Designing a nanobody against a MORN repeat protein

The target was a MORN repeat-containing protein from the cyanobacterial order Nostocales, and the sequence used may be a single domain of it. Its site spanned tyrosine-rich strands, adjoining loops and a helix near the C-terminus.

Target sequence: MRVSFDDLDYSDYHVYTYEDQPFTGIAYDNLSNGQLVAEDSYVEGVQEGISREWYPSGALHYEVYYKSGALHGLCKEWYENGLLKSEYSYEFGIIVTRKSFSEDGNLIEKYQIKDSDSNFEVLNKFRSLQGN

Starting nanobody: QVQLQESGGGLVQAGGSLRLSCAASGYRLILVLMGWYRQAPGKEREFVAAITQGGITVYADSVKGRFTISRDNAKNTVYLQMNSLKPEDTAVYYCAAYGIFSPEDGYWGQGTQVTVSS

Co-folded model of the target and the binder:
Amino acid sequence: MRVSFDDLDYSDYHVYTYEDQPFTGIAYDNLSNGQLVAEDSYVEGVQEGISREWYPSGALHYEVYYKSGALHGLCKEWYENGLLKSEYSYEFGIIVTRKSFSEDGNLIEKYQIKDSDSNFEVLNKFRSLQGN
Amino acid sequence: QVQLQESGGGLVQAGGSLRLSCAASGYRLILVLMGWYRQAPGKEREFVAAITQGGITVYADSVKGRFTISRDNAKNTVYLQMNSLKPEDTAVYYCAAYGIFSPEDGYWGQGTQVTVSS
């Protein structure tokens, strides 16, 4: 099912609904001129799977993945000219790795979460909820 | 642009309760993971609690069982209910939001002071 994001309702229980039911499908958003700018995937009212946004030009801006309402997995961002700008690895909305590239395709930045980072503590707490 | 505004801090006696609020505005993806951190004078900022868009919560061991993080998505607001407060909970409390394009530091509010007297 594919619906406008404007047709979703948001409950106090952290879920999006469509016609009073937890929404499963794709919600889209458009500019006022009708141009598609976002598509988000939902399962039972919570973001799950792929989400995309486009530049006003119509070029793909980014493609991200959600698991149970949090960014999870490999996410990509592109320059408006279609060249890769960044790759991110997420768990529970926390960046684990990042690579950034110049418009010439050269690696310009690399990030890896470290044991000493405060975000690592938070990551481990979420991971322990999944454990066993 | 993400903007965060904390409120609800104040002075309370040990054993008392306070409820902090954080009103958030900005890009919808920025609101996926929200949290609270705190910093006492002369100490490093430390994690308190976090909540995902889907309502999954985690807590620092020092506050587990006493503090509850929640969110009201209709008001785009995150709350921290603090019960059984102790003098060691005295700190400036910061609301934090994580975004796709700010991986190292996320977004922070200006903070709200909580002071627990013995």
């Amino acid at each position: 099912m594919r619906v406008s994001f404007d047709d979703l309702d948001y409950s106090d229980y952290h879920v999006y609904t469509y016609e009073d039911q937890p929404f499963t499908g794709i919600a889209y958003d458009n500019l006022s001129n009708g141009q598609l700018v976002a598509e988000d995937s939902y399962v039972e009212g919570v973001q799950e799977g792929i989400s995309r946004e486009w530049y006003p030009s119509g070029a793909l801006h980014y493609e991200v993945y959600y698991k149970s309402g949090a960014l999870h997995g490999l996410c990509k961002e592109w320059y408006e000219n279609g060249l890769l700008k960044s790759e991110y690895s997420y768990e529970f909305g926390i960046i684990v790795t990042r690579k950034s590239f110049s418009e010439d395709g050269n690696l310009i930045e690399k990030y890896q979460i470290k044991d000493s980072d405060s975000n690592f503590e938070v990551l481990n707490k979420f991971r322990s909820l999944q454990g066993n | 642009q993400v903007q965060l505004q904390e409120s609800g801090g104040g002075l309370v006696q040990a054993g008392g309760s306070l409820r902090l609020s954080c009103a958030a505005s900005g890009y919808r993806l920025i609101l996926v993971l929200m949290g609270w951190y705190r910093q006492a004078p002369g100490k490093e900022r430390e994690f308190v609690a976090a909540i995902t868009q889907g309502g999954i919560t985690v807590y620092a061991d020092s506050v587990k069982g006493r503090f509850t993080i929640s969110r009201d998505n209709a008001k785009n607001t995150v709350y921290l209910q603090m019960n059984s407060l102790k003098p060691e909970d005295t700190a400036v409390y910061y609301c934090a939001a994580y975004g796709i394009f700010s991986p190292e530091d996320g977004y922070w509010g200006q903070g709200t002071q909580v002071t627990v007297s013995s």

All structures and changes in binding described here came from computation, not experiment. In the starting model, the nanobody's CDR2 loop and nearby framework lay against the target helix at Lys125 and Phe126, while CDR1 and CDR3 reached the strands around target Tyr62. A script chose the mutations, always in the nanobody, and applied them to the incumbent, the best design so far.

Mutant 1. L29V, V58Y and P103W gave a poorer predicted binder than the start. Shortening binder Leu29 cost its contact with target Tyr62 and Tyr66. Binder Tyr58 touched the same helix residues as valine had, but its neighbours Tyr59 and Asp61 lost their hydrogen bond and salt bridge to target Lys125, perhaps disturbed by the larger ring. Binder Trp103 exchanged target Ile95 for Glu109.

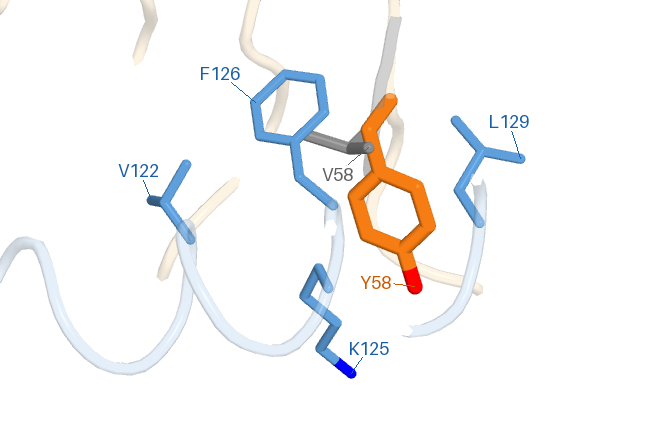
V58Y beside target Val122, Lys125, Phe126 and Leu129, with the old side chain gray, the new one orange and the target's residues blue. Here and below, any dashes link polar atoms that lie close in one sampled model; the description keeps to bonds found in a majority of the models.

Mutant 2. With G55L, computed binding went up. Glycine at this CDR2 position had only grazed target His14, whereas leucine rested against it, probably burying part of a ring that glycine had no side chain to cover. Although binder Pro103 lost touch with target Arg98, this mutant became the incumbent.

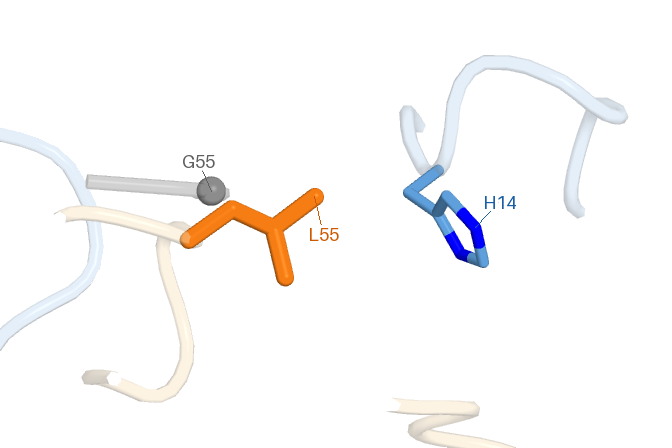
G55L beside target His14.

Mutant 3. G54D weakened the modelled interaction. The backbone of binder Gly54 had hydrogen-bonded to that of target Gly69. Aspartate lost this bond and merely brushed target Ser68, while binder Thr52 left target Ala70. Such a close approach between loops may depend on glycine's small size and flexibility.

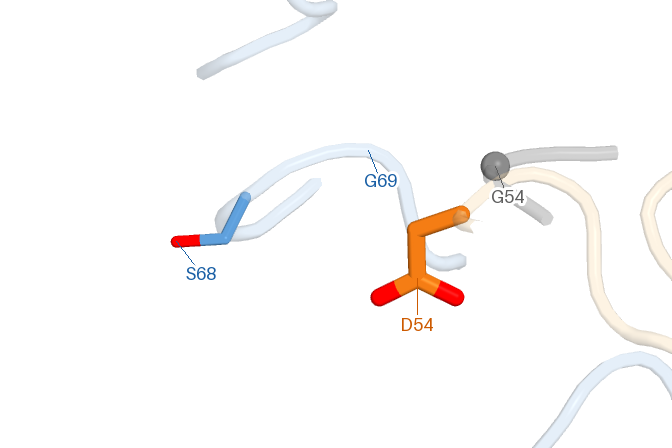
G54D with target Ser68 and Gly69.

Mutant 4. Computed binding went down with T52Y, Q53N and F101L. The nanobody shifted, and although its Tyr52 bonded to the backbone of target Ser68, its Gly54 let go of target Gly69. The shorter binder Asn53 lost glutamine's hydrogen bond to target Gln47. In CDR3, Leu101 stayed among the target's tyrosines but gave up contact with target Glu77 and a backbone bond to target Tyr90.

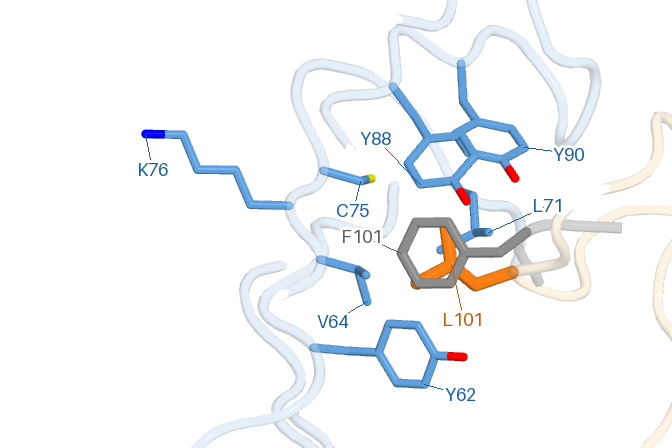
F101L among target Tyr62, Val64, Tyr88 and Tyr90.

Mutant 5. Y59F, Y98L and F101G made a poorer predicted binder. Binder Phe59 kept the bond to target Lys125, as suits a backbone interaction, but binder Leu98 could not replace tyrosine's hydrogen bond to target Asn119. Glycine at 101 removed the ring that had covered target Tyr62, Val64, Glu77 and Tyr88, plausibly a costly loss.

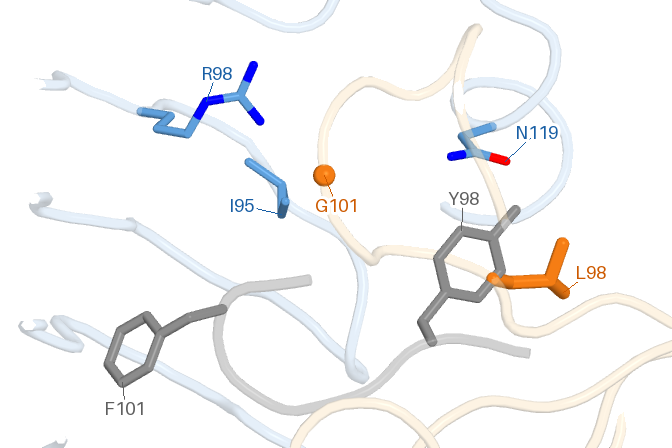
F101G and Y98L near target Ile95, Arg98 and Asn119, with the old binder laid onto the new pose.

Mutant 6. The modelled interaction got stronger with R28T, T52N and Y98Q. Binder Asn52 stayed against target Ala70 and Phe126, and its amide added a hydrogen bond to the backbone of target Phe92. Binder Gln98 traded target Asn119 for Ile95, while binder Thr28 gave up arginine's salt bridge to target Glu53. The new bond may have helped, but no mutation was isolated, and all three were carried forward.

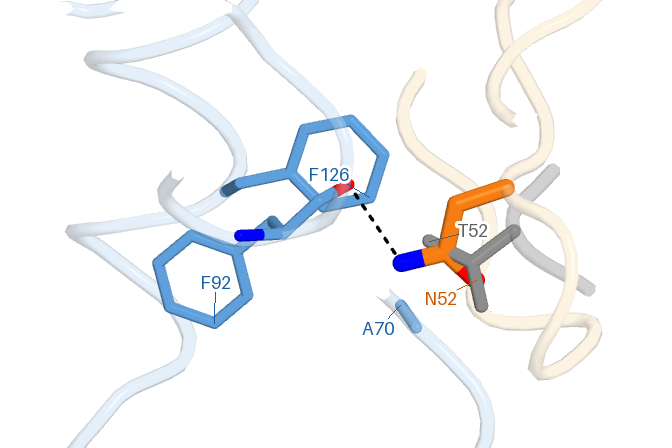
T52N with target Ala70, Phe92 and Phe126.

Mutant 7. Q53K sent computed binding sharply down. Binder Gln53 had only skimmed target Gln47, Tyr66 and Gly69, yet with lysine the nanobody could not be placed reliably. A long, charged side chain may fit badly here, but there were no trustworthy contacts to confirm that.

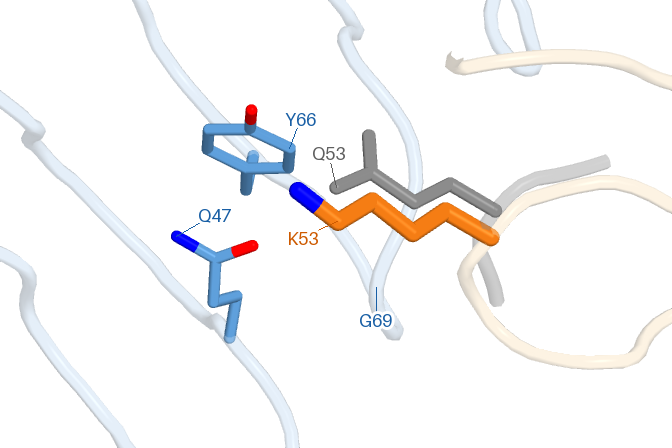
Q53K with target Gln47, Tyr66 and Gly69.

Mutant 8. L33M, Q53L and P103V produced a much poorer predicted binder. Binder Met33 retained target Ile94 and Phe126, binder Leu53 remained peripheral, and binder Val103 gained contact with target Ile95, Arg98 and Tyr111. Elsewhere, binder Val32 left target Gly93, and binder Phe101 left target Cys75 and Lys76. These changes did not explain so large a drop.

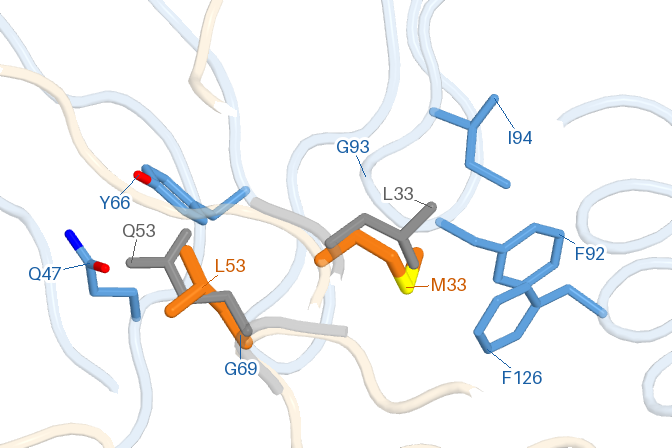
L33M and Q53L near target Tyr66, Gly69, Ile94 and Phe126.

Mutant 9. After V32L, Q98L and P103E, the modelled interaction was far weaker. Binder Leu32 lost valine's hold on target Leu71 and Gly93, and binder Leu98 left target Ile95. Binder Glu103 sat near target Glu109, where the negative charges probably repelled. The whole nanobody moved, breaking its Gly54 bond to target Gly69.

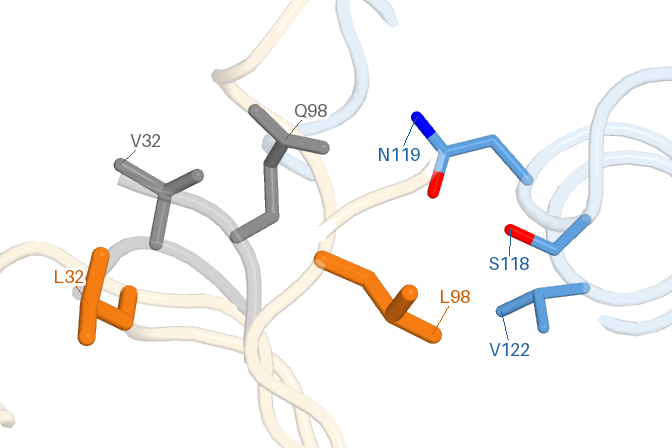
Q98L and V32L with target Ser118, Asn119 and Val122, the old binder overlaid on the new pose.

Mutant 10. I56L, I100L and D105N yielded a better predicted binder. Binder Ile56 had touched target Phe126, while leucine, which branches farther from the backbone, also reached target Phe92 and Leu129, apparently fitting this hydrophobic patch better. Binder Leu100 switched from target Leu71 to Tyr62, and position 105 still made no lasting contact. Binder Gln98 also gained a hydrogen bond to target Asn119. The three mutations entered the incumbent together.

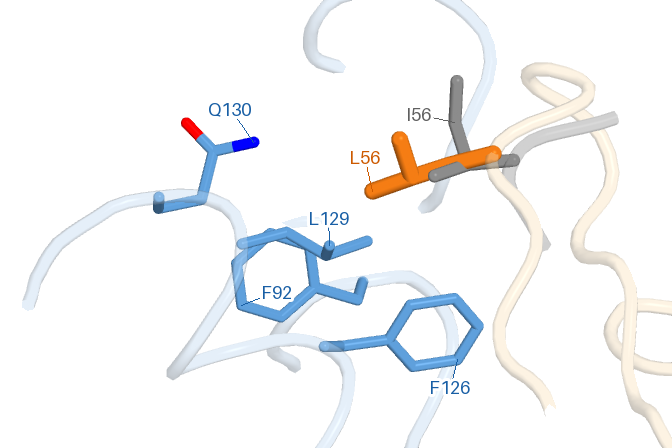
I56L beside target Phe92, Phe126, Leu129 and Gln130.

Mutant 11. V32L on its own lowered computed binding. The larger CDR1 side chain kept target Leu71 and added Tyr90 and Gly93, but binder Pro103 came away from target Ile95 and Tyr111 and lost its backbone bond to target Asn119. Extra bulk in one loop seemed to unseat another.

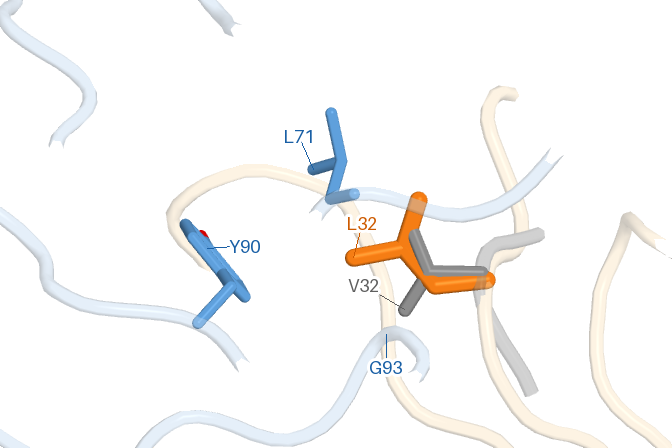
V32L with target Leu71, Tyr90 and Gly93.

Mutant 12. L33Y, L56G and F101Y greatly weakened the modelled interaction. Binder Tyr33 exchanged target Phe126 for Asn119 and Val122, and binder Gly56 all but abandoned the hydrophobic patch. Despite adding only a hydroxyl, binder Tyr101 lost phenylalanine's ring contacts and kept just the backbone bond to target Arg98. Any of these changes could have contributed.

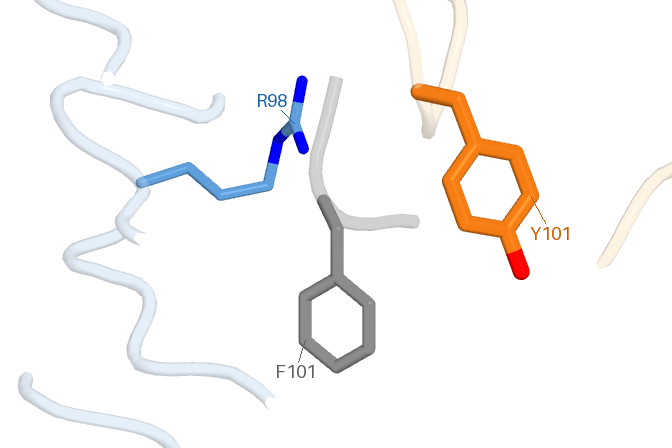
F101Y near target Arg98, with the old binder superimposed on the new pose.

Mutant 13. Combining Q53L, Q98L and P103Y gave a poorer predicted binder. Binder Leu53 stayed marginal, and binder Leu98 lost glutamine's hydrogen bond to target Asn119. Binder Tyr103 bonded to target Arg98 and Glu109 but also released Asn119. The new bonds may not have repaid the loss of that anchor on the helix.

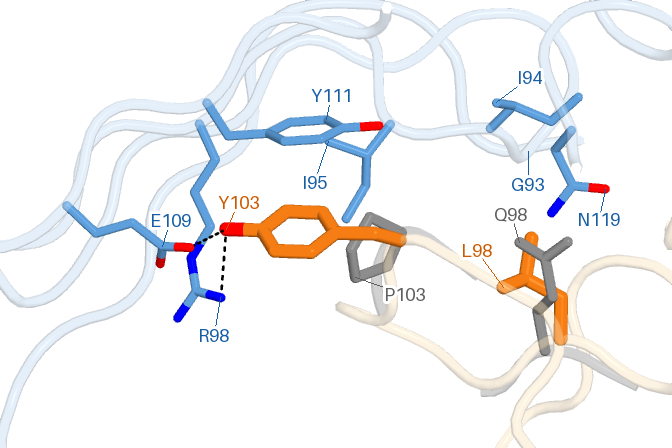
P103Y and Q98L among target Ile95, Arg98, Glu109, Tyr111 and Asn119.

Mutant 14. Computed binding fell with I30V, F101N and E104D. Binder position 30 had little contact to lose. The small, polar Asn101, however, gave up target Tyr62, Val64 and Glu77, a surface probably better suited to a ring. Binder Asp104 formed hydrogen bonds with target Ser118 and Asn119 but approached the like charge of target Asp117.

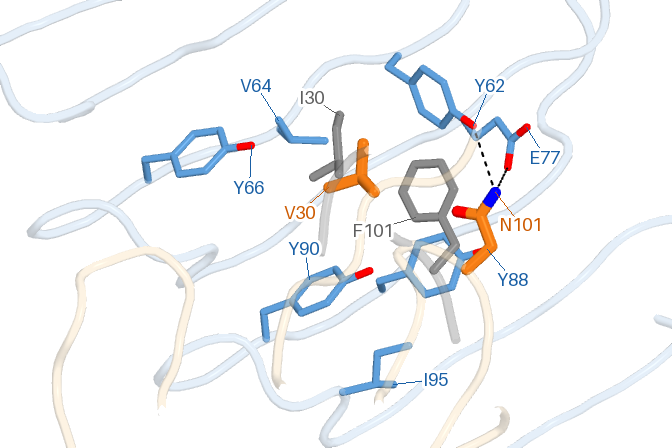
F101N and I30V near target Tyr62, Val64, Tyr66, Glu77 and Tyr88.

Mutant 15. I30L, L55G and L56F left the modelled interaction much weaker. Binder Leu30 found no stable partner, and restoring glycine at 55 removed the contact with target His14. Binder Phe56 lay against target Ser68 instead of Phe92, Phe126 and Leu129, suggesting that hydrophobicity alone did not ensure a fit to that patch.

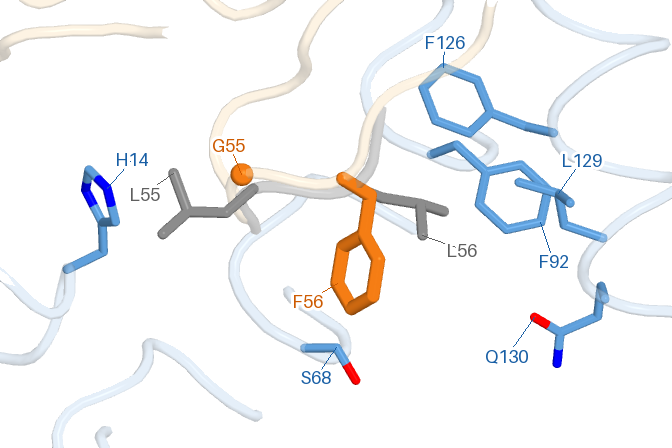
L56F and L55G with target His14, Ser68, Phe92, Phe126 and Leu129.

Mutant 16. V58N, F101Y and E104F resulted in a far poorer predicted binder. Binder Val58 had rested on the target helix and Phe101 on the strands, while Glu104 hardly engaged. Adding polarity at both hydrophobic contacts may have hurt, but the model settled on no dependable arrangement, so the cause stayed uncertain.

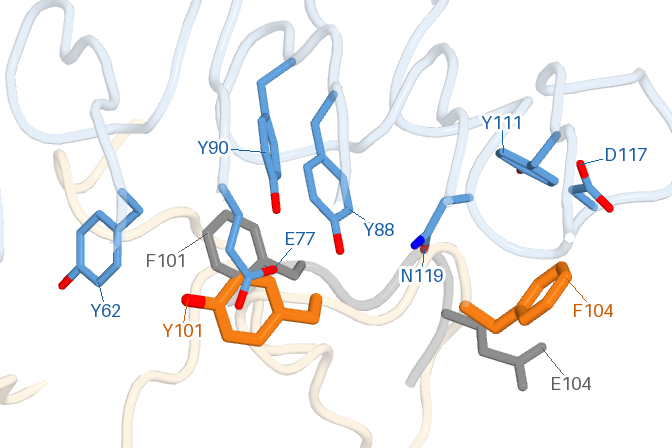
F101Y and E104F with target Tyr62, Glu77, Tyr88, Asp117 and Asn119.

Mutant 17. With N52M, computed binding went down steeply. Methionine touched target Ala70, Phe92 and Phe126 but could not donate asparagine's hydrogen bond to the Phe92 backbone. Binder Leu56 lost target Phe92 as well, and CDR3 lost links to target Val64 and Asn119. Both the missing bond and the added length probably mattered.

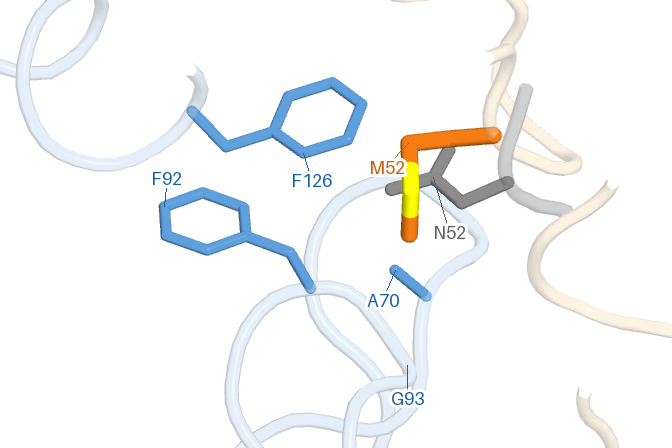
N52M beside target Ala70, Phe92, Gly93 and Phe126.

Mutant 18. The modelled interaction got far weaker with G54Q, S102F and P103Y. Binder Gln54 bonded to the backbone of target Ser68 in place of Gly69, and binder Phe102, like serine, only grazed target Ile95. Binder Tyr103 gained a hydrogen bond to target Glu109 but lost the backbone bond to Asn119. Again, new bonds appeared to be poor substitutes for the old backbone ones.

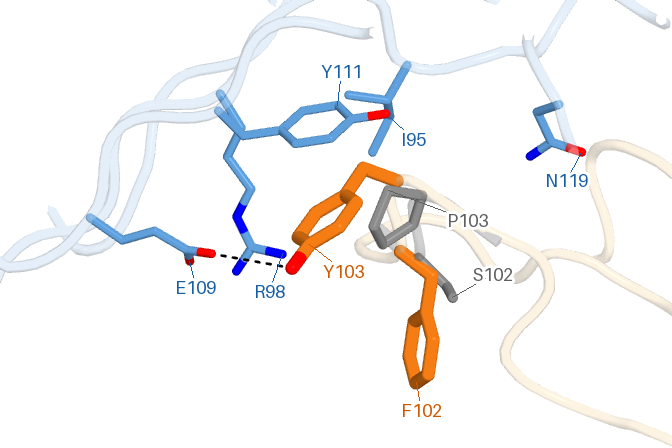
P103Y and S102F near target Ile95, Arg98, Glu109, Tyr111 and Asn119.

The best design overall was mutant 10, a far better predicted binder than the start, with a confidently modelled interface. It carried R28T, T52N, G55L, I56L, Y98Q, I100L and D105N.

Final nanobody: QVQLQESGGGLVQAGGSLRLSCAASGYTLILVLMGWYRQAPGKEREFVAAINQGLLTVYADSVKGRFTISRDNAKNTVYLQMNSLKPEDTAVYYCAAQGLFSPENGYWGQGTQVTVSS

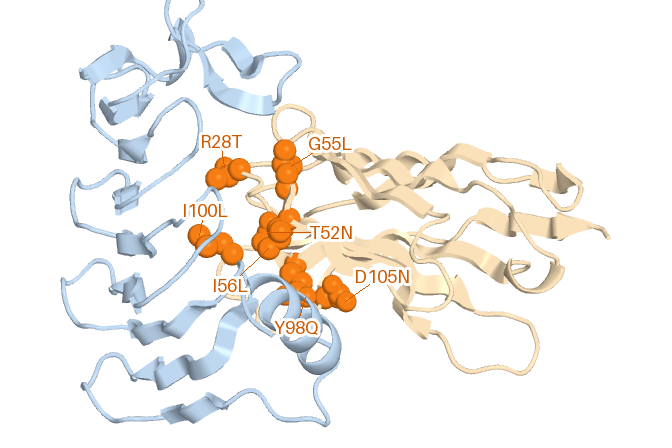
The final complex, with the target pale blue, the binder pale orange and side chains that differ from the start as orange spheres.

Against this target, the predictions favored a closely fitted CDR2. That meant a compact hydrogen-bond donor, asparagine, at 52 for the backbone of target Phe92, glycine at 54 against target Gly69, and leucine at 55 on target His14, the only gain traced to a single mutation. Aliphatic side chains at binder positions 33, 56 and 58 surrounded target Phe126, while binder Phe47, Tyr59 and Asp61 held target Lys125.

In CDR3, they favored phenylalanine at 101 on the tyrosine-rich strands, a side chain at 98 able to hydrogen-bond to target Asn119, and proline at 103 against target Ile95, Arg98 and Tyr111. These preferences were less certain, because those positions only changed alongside others.

The models argued against extra bulk at binder positions 32 and 52, lysine at 53 and replacing Gly54, and more tentatively against acidic residues near target Glu109 or Asp117. Added contacts tended not to improve predicted binding when they came at the price of existing backbone hydrogen bonds.